Biochemist: A proline, the first of an adjacent pair, lies at the heart of this site. The target is a glyoxalase/bleomycin resistance protein/dioxygenase from Pseudomonadota, and the binder is a nanobody, numbered sequentially along its chain.

Target: MQELRFHHVGIPTSEKLPEADHNEKLKLTATGYFDGPYAIEWMNFDDDNPLPDVIKTTPHVAYVVDDLHEALKGKNVILPPQSPAEGVWVAFIQDGRNLIELMQFYRPEQEIWPHPDKFRL

Starting nanobody: DVQLVESGGGLVQPGGSLRLSCAASGRTFSIGQMGWFRQAPGKEREFIGAIEWSDGDTYYALSEKGRFTISRDNSKNTLYLQMNSLRPEDTAVYYCAAWGSGPEEGAWYSYWGQGTLVTVSS

Predicted structure:
Amino acid sequence: MQELRFHHVGIPTSEKLPEADHNEKLKLTATGYFDGPYAIEWMNFDDDNPLPDVIKTTPHVAYVVDDLHEALKGKNVILPPQSPAEGVWVAFIQDGRNLIELMQFYRPEQEIWPHPDKFRL
Amino acid sequence: DVQLVESGGGLVQPGGSLRLSCAASGRTFSIGQMGWFRQAPGKEREFIGAIEWSDGDTYYALSEKGRFTISRDNSKNTLYLQMNSLRPEDTAVYYCAAWGSGPEEGAWYSYWGQGTLVTVSS
Repeated sequence: MQELRFHHVGIPTSEKLPEADHNEKLKLTATGYFDGPYAIEWMNFDDDNPLPDVIKTTPHVAYVVDDLHEALKGKNVILPPQSPAEGVWVAFIQDGRNLIELMQFYRPEQEIWPHPDKFRL
Repeated sequence: DVQLVESGGGLVQPGGSLRLSCAASGRTFSIGQMGWFRQAPGKEREFIGAIEWSDGDTYYALSEKGRFTISRDNSKNTLYLQMNSLRPEDTAVYYCAAWGSGPEEGAWYSYWGQGTLVTVSS
């Protein structure tokens, strides 16, 4: 059994999020979970975003795993492994009411996305 | 671009079986994954399962586990969906979708077929 390491909470919204940049390849606008000390990501999905509707309407909790393929065995997979950025793969599972993102990093996370050395409160 | 064409839909009785096919053409060397979705009238599009093109690993929604099997034939660039023990609630338009792995591809499923209708009725 792999250890699950908490990463972030993702929250869908219909708000425009003017503080965040639109991501054309991902077809969404999102604040970064790395933008503050609470690991919360707000997401506004483009109307033509092809992701399953449950992902676009349900808050999720994301965890890092050491082996994504193994972690998905026997799970109710909603989105199979996809790579939103070079060096990271993500997938979504549904476990009852819980929408869970599972992530595996192939490069240090700091090299993929900016992380401040310290968060401010 | 990648073009996807589904076939094999039709009318089948409850308890019956169908095999759907999805032929890929165009820039098929850029396919990373292919998968099946379905949409019944008045319902949200639902993920069924997918296959990683390079190694053949499969992923399924649990609601379809055991009745539906995804496979591929690399030599024909074709994805298959074997559906067994069909029920009236399986009636839907079935869509093939693909995610590209090339540098200009989107991050999510970007290529979709036109769909093939499966009707399960007496």

How do they meet?

Structural biologist: The structures and outcomes here are computed, so they are plausible but unconfirmed by measurement. That proline is the target's Pro80, surrounded by the binder's Phe47, Ala50, Tyr59 and Tyr109. Nearby, CDR2 reaches the target's helical His69, while CDR3 lies across several target loops.

Biochemist: With the starting design as the incumbent, what does D57P/Y59F do?

Structural biologist: It is expected to reduce affinity sharply. In CDR2, Asp57 and Tyr59 both hydrogen-bond to the target's His69. Neither new side chain can do that, which may be why the candidate has no reliable placement.

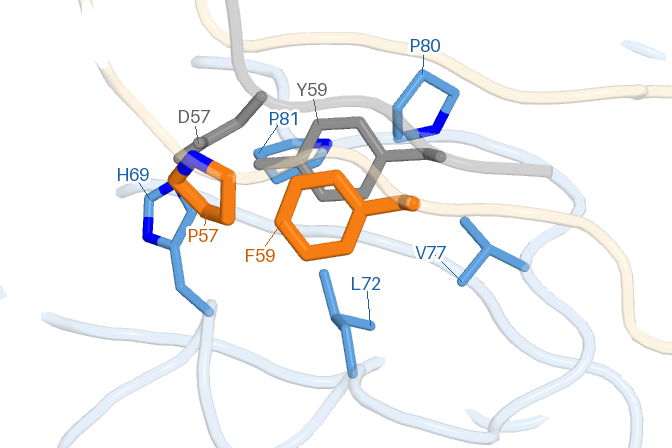
D57P/Y59F near target His69, Leu72 and Pro80, with old side chains gray, new ones orange and target residues blue. Here and below, any dashes link polar atoms that lie close in one sampled model; only those that persist from model to model count as bonds in the text.

Biochemist: What about Q33W/W108I?

Structural biologist: That comes out far behind in the prediction. CDR1's Gln33 hydrogen-bonds to target Gln82 and the Pro81 backbone, while CDR3's Trp108 covers a greasy target patch including Leu26, Pro50, Leu51 and Leu79. The new arrangement is uncertain, and either swap could be responsible.

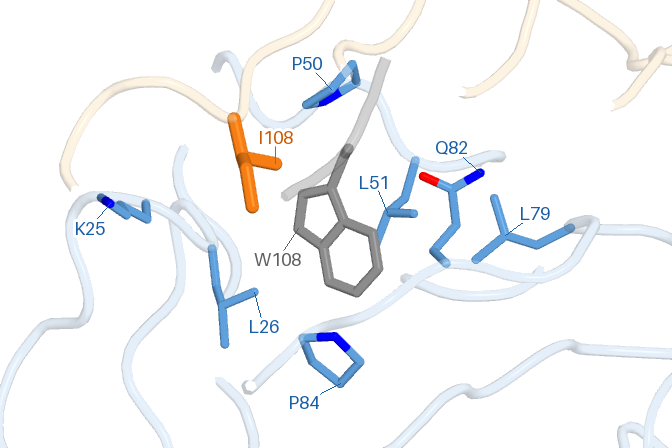
W108I overlaid on the incumbent's pose, near target Leu26, Pro50 and Leu51.

Biochemist: And Y59R/W108Y?

Structural biologist: A large loss of affinity is predicted, with no dependable docking. Binder position 108 stays aromatic, but 59 trades a ring resting against target Leu72, Pro80 and Pro81 for a flexible, charged chain, probably a poor match for those nonpolar residues.

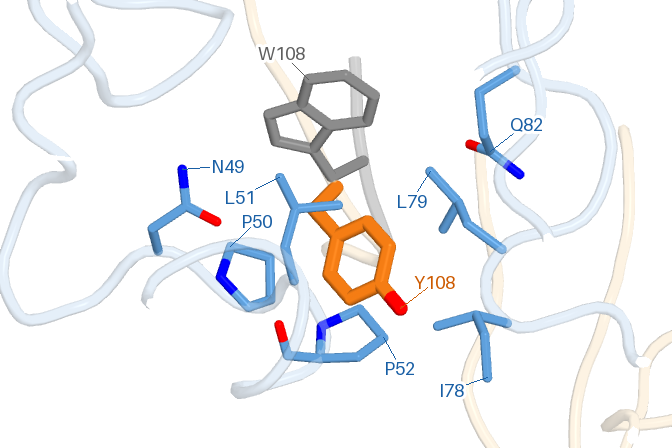
W108Y overlaid on the incumbent's pose, near target Pro50, Leu51 and Leu79.

Biochemist: How does Y59Q/W99Q fare?

Structural biologist: It falls far behind in the prediction. Glutamines replace both the Tyr59 ring and CDR3's Trp99, which leans on target Gln82. Losing those broad surfaces may explain why the binder finds no clear position.

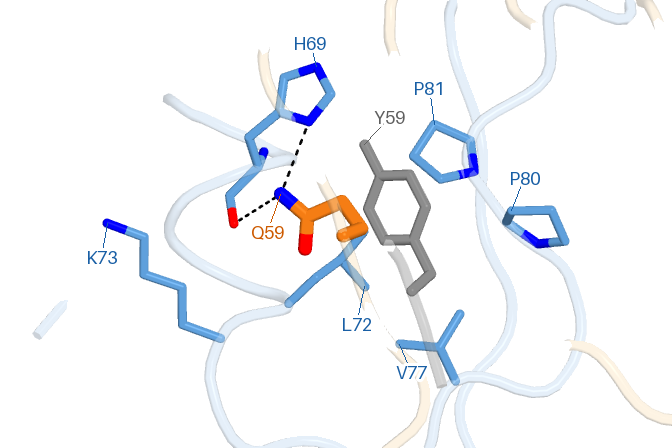
Y59Q beside target His69, Leu72 and Pro81.

Biochemist: What happens with Q33I/Y59V?

Structural biologist: This pair is expected to reduce affinity. Both new side chains are nonpolar and cannot keep the hydrogen bonds to target Pro81, Gln82 and His69. Where they would sit is unresolved.

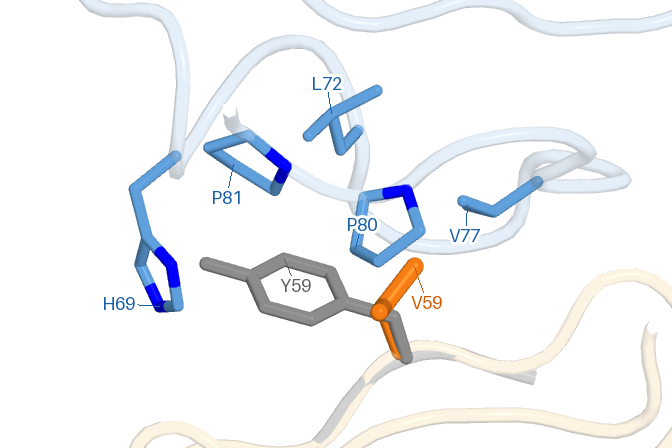
Y59V overlaid on the incumbent's pose, near target His69 and Pro80.

Biochemist: And D57S/Y59N?

Structural biologist: The prediction puts it far behind, without a trustworthy structure. Serine and asparagine can hydrogen-bond, but they may be too short to reach target His69 or cover the prolines.

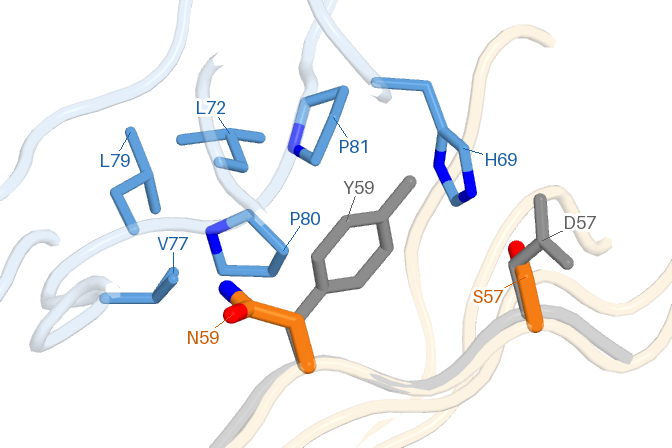
D57S/Y59N overlaid on the incumbent's pose, near target His69, Leu72 and Pro81.

Biochemist: In CDR3, what about E105Y/W108T?

Structural biologist: Affinity is expected to drop. The binder's Glu105 only grazes target Lys25, so shrinking the well-embedded Trp108 seems the likelier cause, though the candidate's placement is too doubtful to tell.

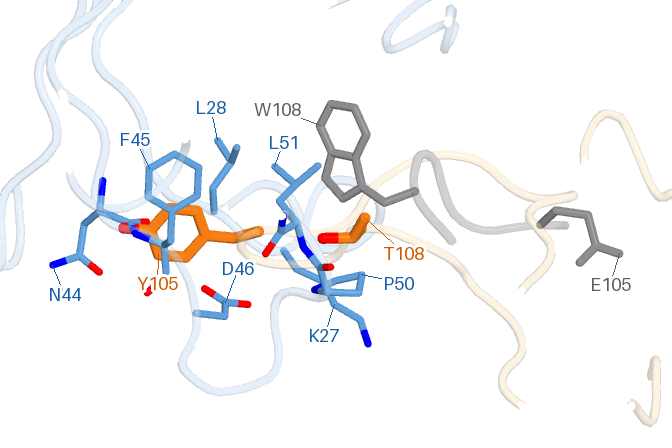
E105Y/W108T overlaid on the incumbent's pose, near target Lys27, Pro50 and Leu51.

Biochemist: What does W99M/E105T give?

Structural biologist: It comes out about level in the prediction, so the incumbent stays. Met99 keeps target Gln82 and adds Trp89, while Thr105 remains peripheral. Binder Pro103 loses its backbone hydrogen bond to target Lys25, and binder Ala107 leaves target Leu26, so gains and losses may cancel.

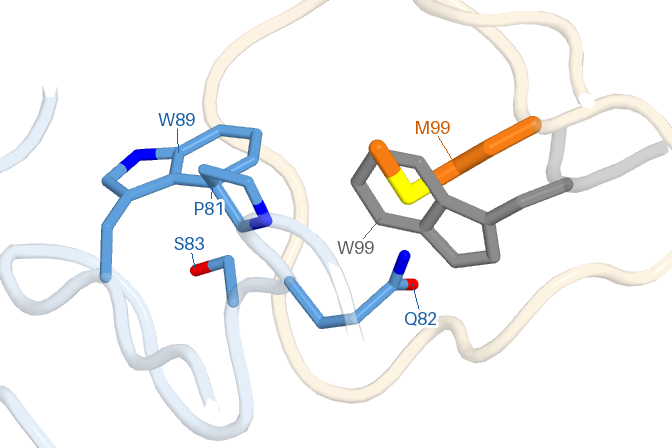
W99M beside target Gln82 and Trp89.

Biochemist: And S101E/A107I?

Structural biologist: That is expected to enhance affinity, and it becomes the incumbent. In CDR3, Ala107's backbone hydrogen bond to target Lys25 goes, but the larger Ile107 touches target Leu51 as well as Leu26. Binder Trp108 moves off target Leu26, reaching Pro52 and bonding to the Pro50 backbone. Binder position 101 has no stable contact before or after, so better nonpolar packing is a reasonable guess, though neither swap is tested alone.

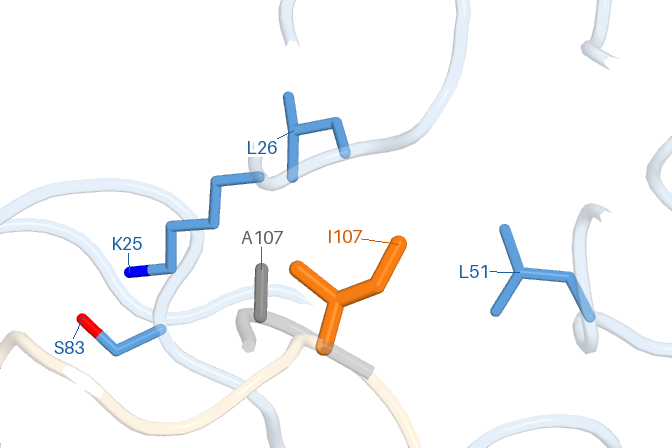
A107I beside target Lys25, Leu26 and Leu51.

Biochemist: Carrying S101E/A107I forward, what does Y59V/W108M do?

Structural biologist: It lands far behind in the prediction, with no settled binding mode. The binder gives up its rings against both the target's His69 region and its Pro50 patch, and hydrophobicity alone apparently cannot replace them.

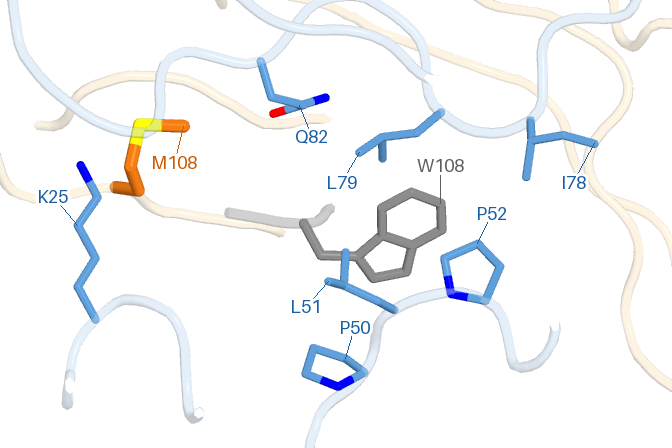
W108M overlaid on the incumbent's pose, near target Pro50, Leu51 and Pro52.

Biochemist: How about W108V/Y109L?

Structural biologist: Much weaker binding is predicted, and the new contacts cannot be read. The binder's Trp108 covers the target's Pro50 patch and its Tyr109 meets target Pro80; smaller aliphatic chains may leave gaps.

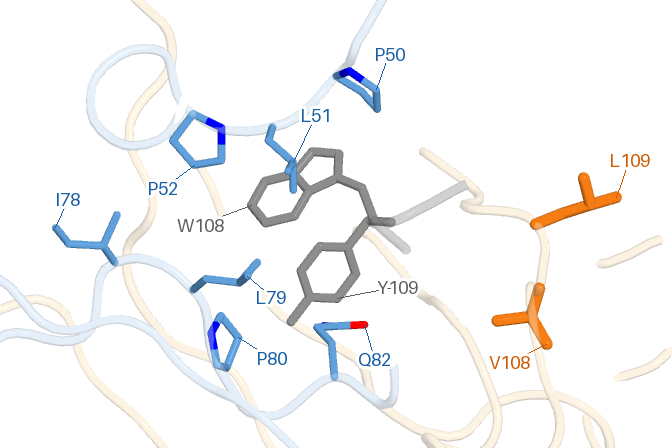
W108V/Y109L overlaid on the incumbent's pose, near target Pro50, Leu79 and Pro80.

Biochemist: And W108I/Y109V, at the same positions?

Structural biologist: It comes out behind in the prediction. Ile108 touches target Lys27 and Pro50 but gives up Leu51, Pro52 and Leu79, and Val109 loses target Pro80. Gains elsewhere, including binder Trp99 reaching that proline, apparently do not compensate.

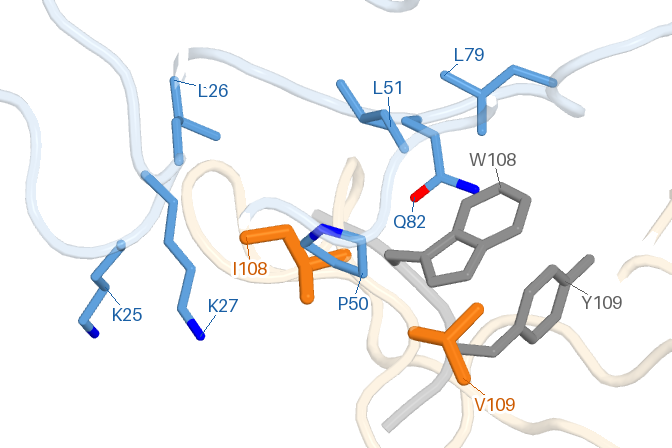
W108I/Y109V beside target Lys27, Pro50 and Leu79.

Biochemist: What about E105D/W108I?

Structural biologist: This candidate is expected to reduce affinity. Neither new residue holds a steady contact, and the binder shifts. Its Tyr59 leaves target Pro80, its Ile107 leaves target Leu51, and its Tyr60 loses a backbone hydrogen bond with target Val77.

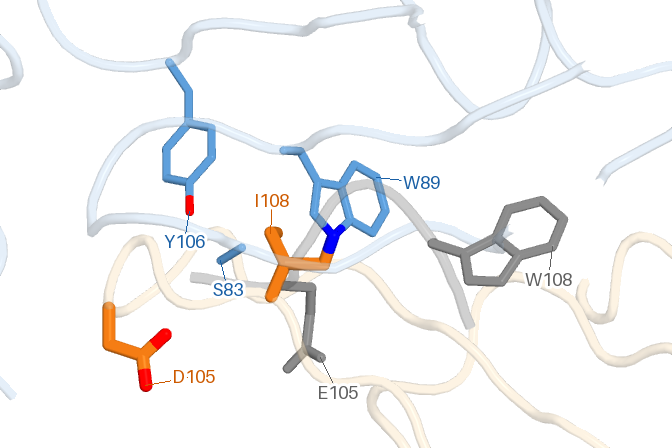
E105D/W108I with the old binder overlaid on the new pose, showing target Ser83, Trp89 and Tyr106.

Biochemist: How does W99Y/W108T compare?

Structural biologist: It trails in the prediction. Tyr99 still lies against target Gln82 and Trp89, though without the incumbent's hydrogen bond to Gln82. Thr108 retains only Pro50 of the target patch, suggesting it is too small.

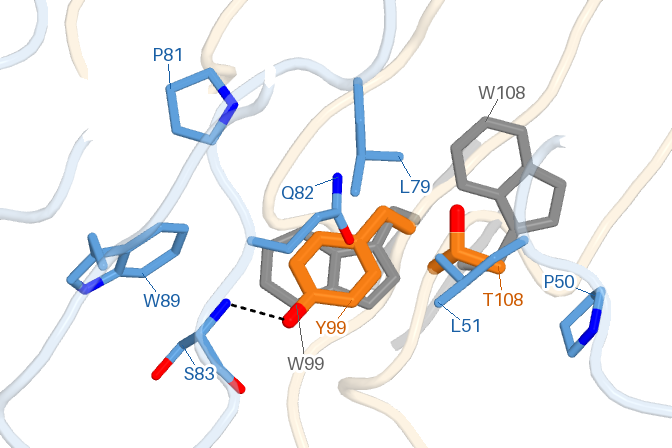
W99Y/W108T beside target Pro50, Gln82 and Trp89.

Biochemist: And Y59T/Y109R?

Structural biologist: Lower affinity is expected. The binder docks differently, with Thr59 against target Gly74 and Arg109 lacking a stable partner. Both tyrosines touch target Pro80 in the incumbent, so they may help set its orientation.

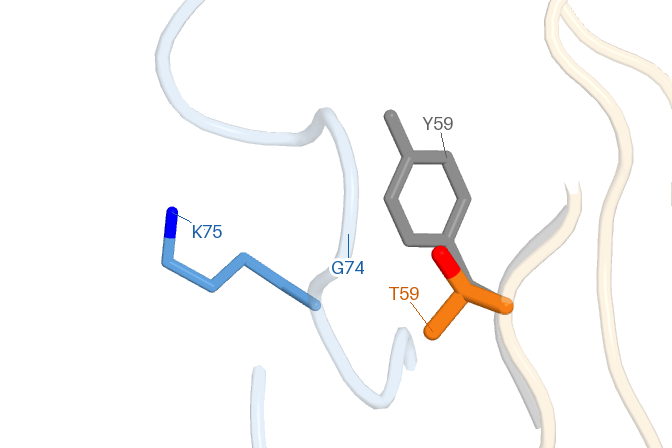
Y59T with the old binder overlaid on the new pose, showing target Gly74 and Lys75.

Biochemist: What happens with A50I/Y59K?

Structural biologist: It comes out far behind in the prediction, with no credible placement. CDR2's Ala50 already touches target Pro80, so isoleucine may crowd it, while lysine brings a charge to the largely nonpolar surface that Tyr59 covers.

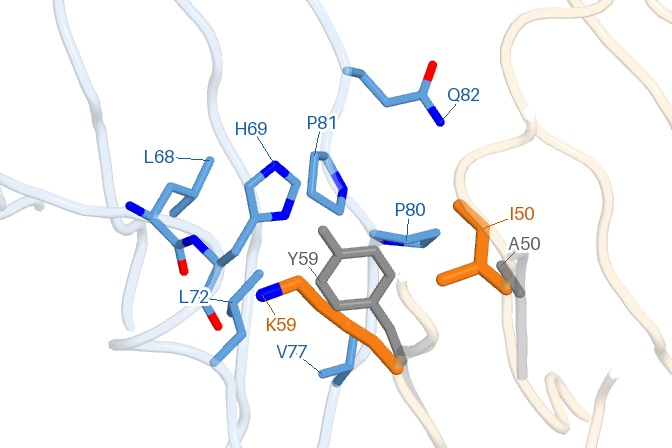
A50I/Y59K overlaid on the incumbent's pose, near target His69, Leu72 and Pro80.

Biochemist: What about Q33F/W108F?

Structural biologist: It is expected to enhance affinity greatly, and it becomes the incumbent. Phe33 trades glutamine's hydrogen bonds for packing against target Pro81 and Trp89. Phe108 lets go of target Pro52 and Leu79 but nestles among Leu26, Lys27, Asn49, Pro50 and Leu51, its backbone bonding to Gln82. Binder Trp99 now meets target Pro80 and bonds to the Pro81 backbone, as binder Ala50 and Tyr59 leave Pro80. Flat rings plausibly suit these proline-rich surfaces, but the credit belongs to the pair.

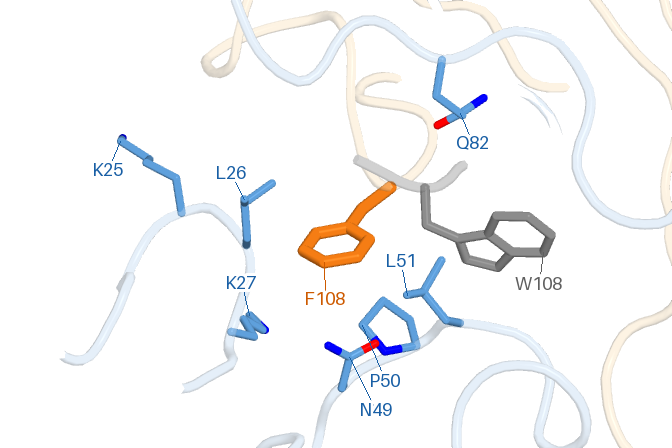
W108F beside target Leu26, Lys27, Asn49, Pro50 and Leu51.

Biochemist: Carrying those forward too, what does G100M/Y109K do?

Structural biologist: Predicted affinity falls steeply, and the docking becomes uncertain. CDR3's Gly100 just brushes target Ser83 and Trp89, where methionine may not fit, and lysine removes the Tyr109 ring from target Pro80 and Gln82.

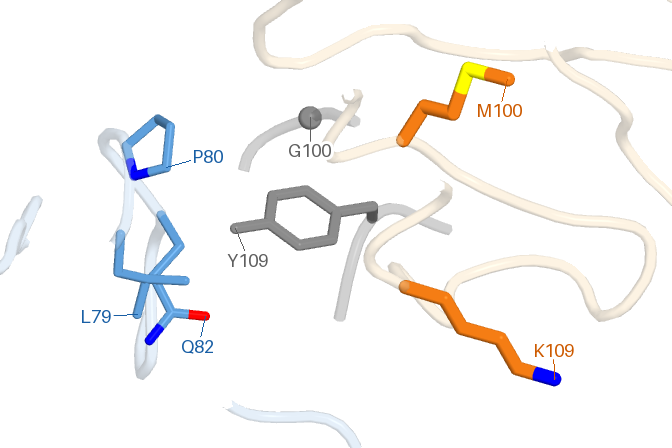
G100M/Y109K beside target Leu79, Pro80 and Gln82.

Biochemist: Which design is best overall?

Structural biologist: The one carrying Q33F/S101E/A107I/W108F, which comes out far ahead of the start in the prediction, with a confidently modelled interface.

Final nanobody: DVQLVESGGGLVQPGGSLRLSCAASGRTFSIGFMGWFRQAPGKEREFIGAIEWSDGDTYYALSEKGRFTISRDNSKNTLYLQMNSLRPEDTAVYYCAAWGEGPEEGIFYSYWGQGTLVTVSS

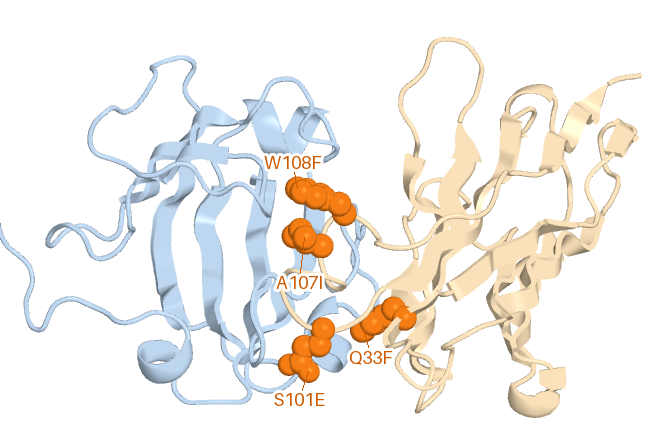
The whole final complex, with the target pale blue, the binder pale orange and side chains that differ from the start as orange spheres.

Biochemist: So what does this target want from a binder?

Structural biologist: The predictions favor aromatic rings around the target's Pro80 and Pro81, supplied by the binder's Phe33, Phe47, Tyr59, Trp99 and Tyr109, with Tyr59 also covering target His69 and Leu72. For the patch around target Leu26 and Pro50, they favor isoleucine at binder position 107 beside phenylalanine at 108. Polar contacts complete the modelled interface: backbone hydrogen bonds to target Val77 and Ser83, and a salt bridge from binder Glu104 to target Lys25. Binder Glu101 ends up against target Ser83 and Trp89, though close to the like-charged Glu86.

Binder positions 99 and 105 appear to allow some variation. The predictions argue against replacing Tyr59 or Tyr109, or putting a nonaromatic residue at 108. Every such candidate falls behind, although each carries a second swap, so these preferences remain inferences.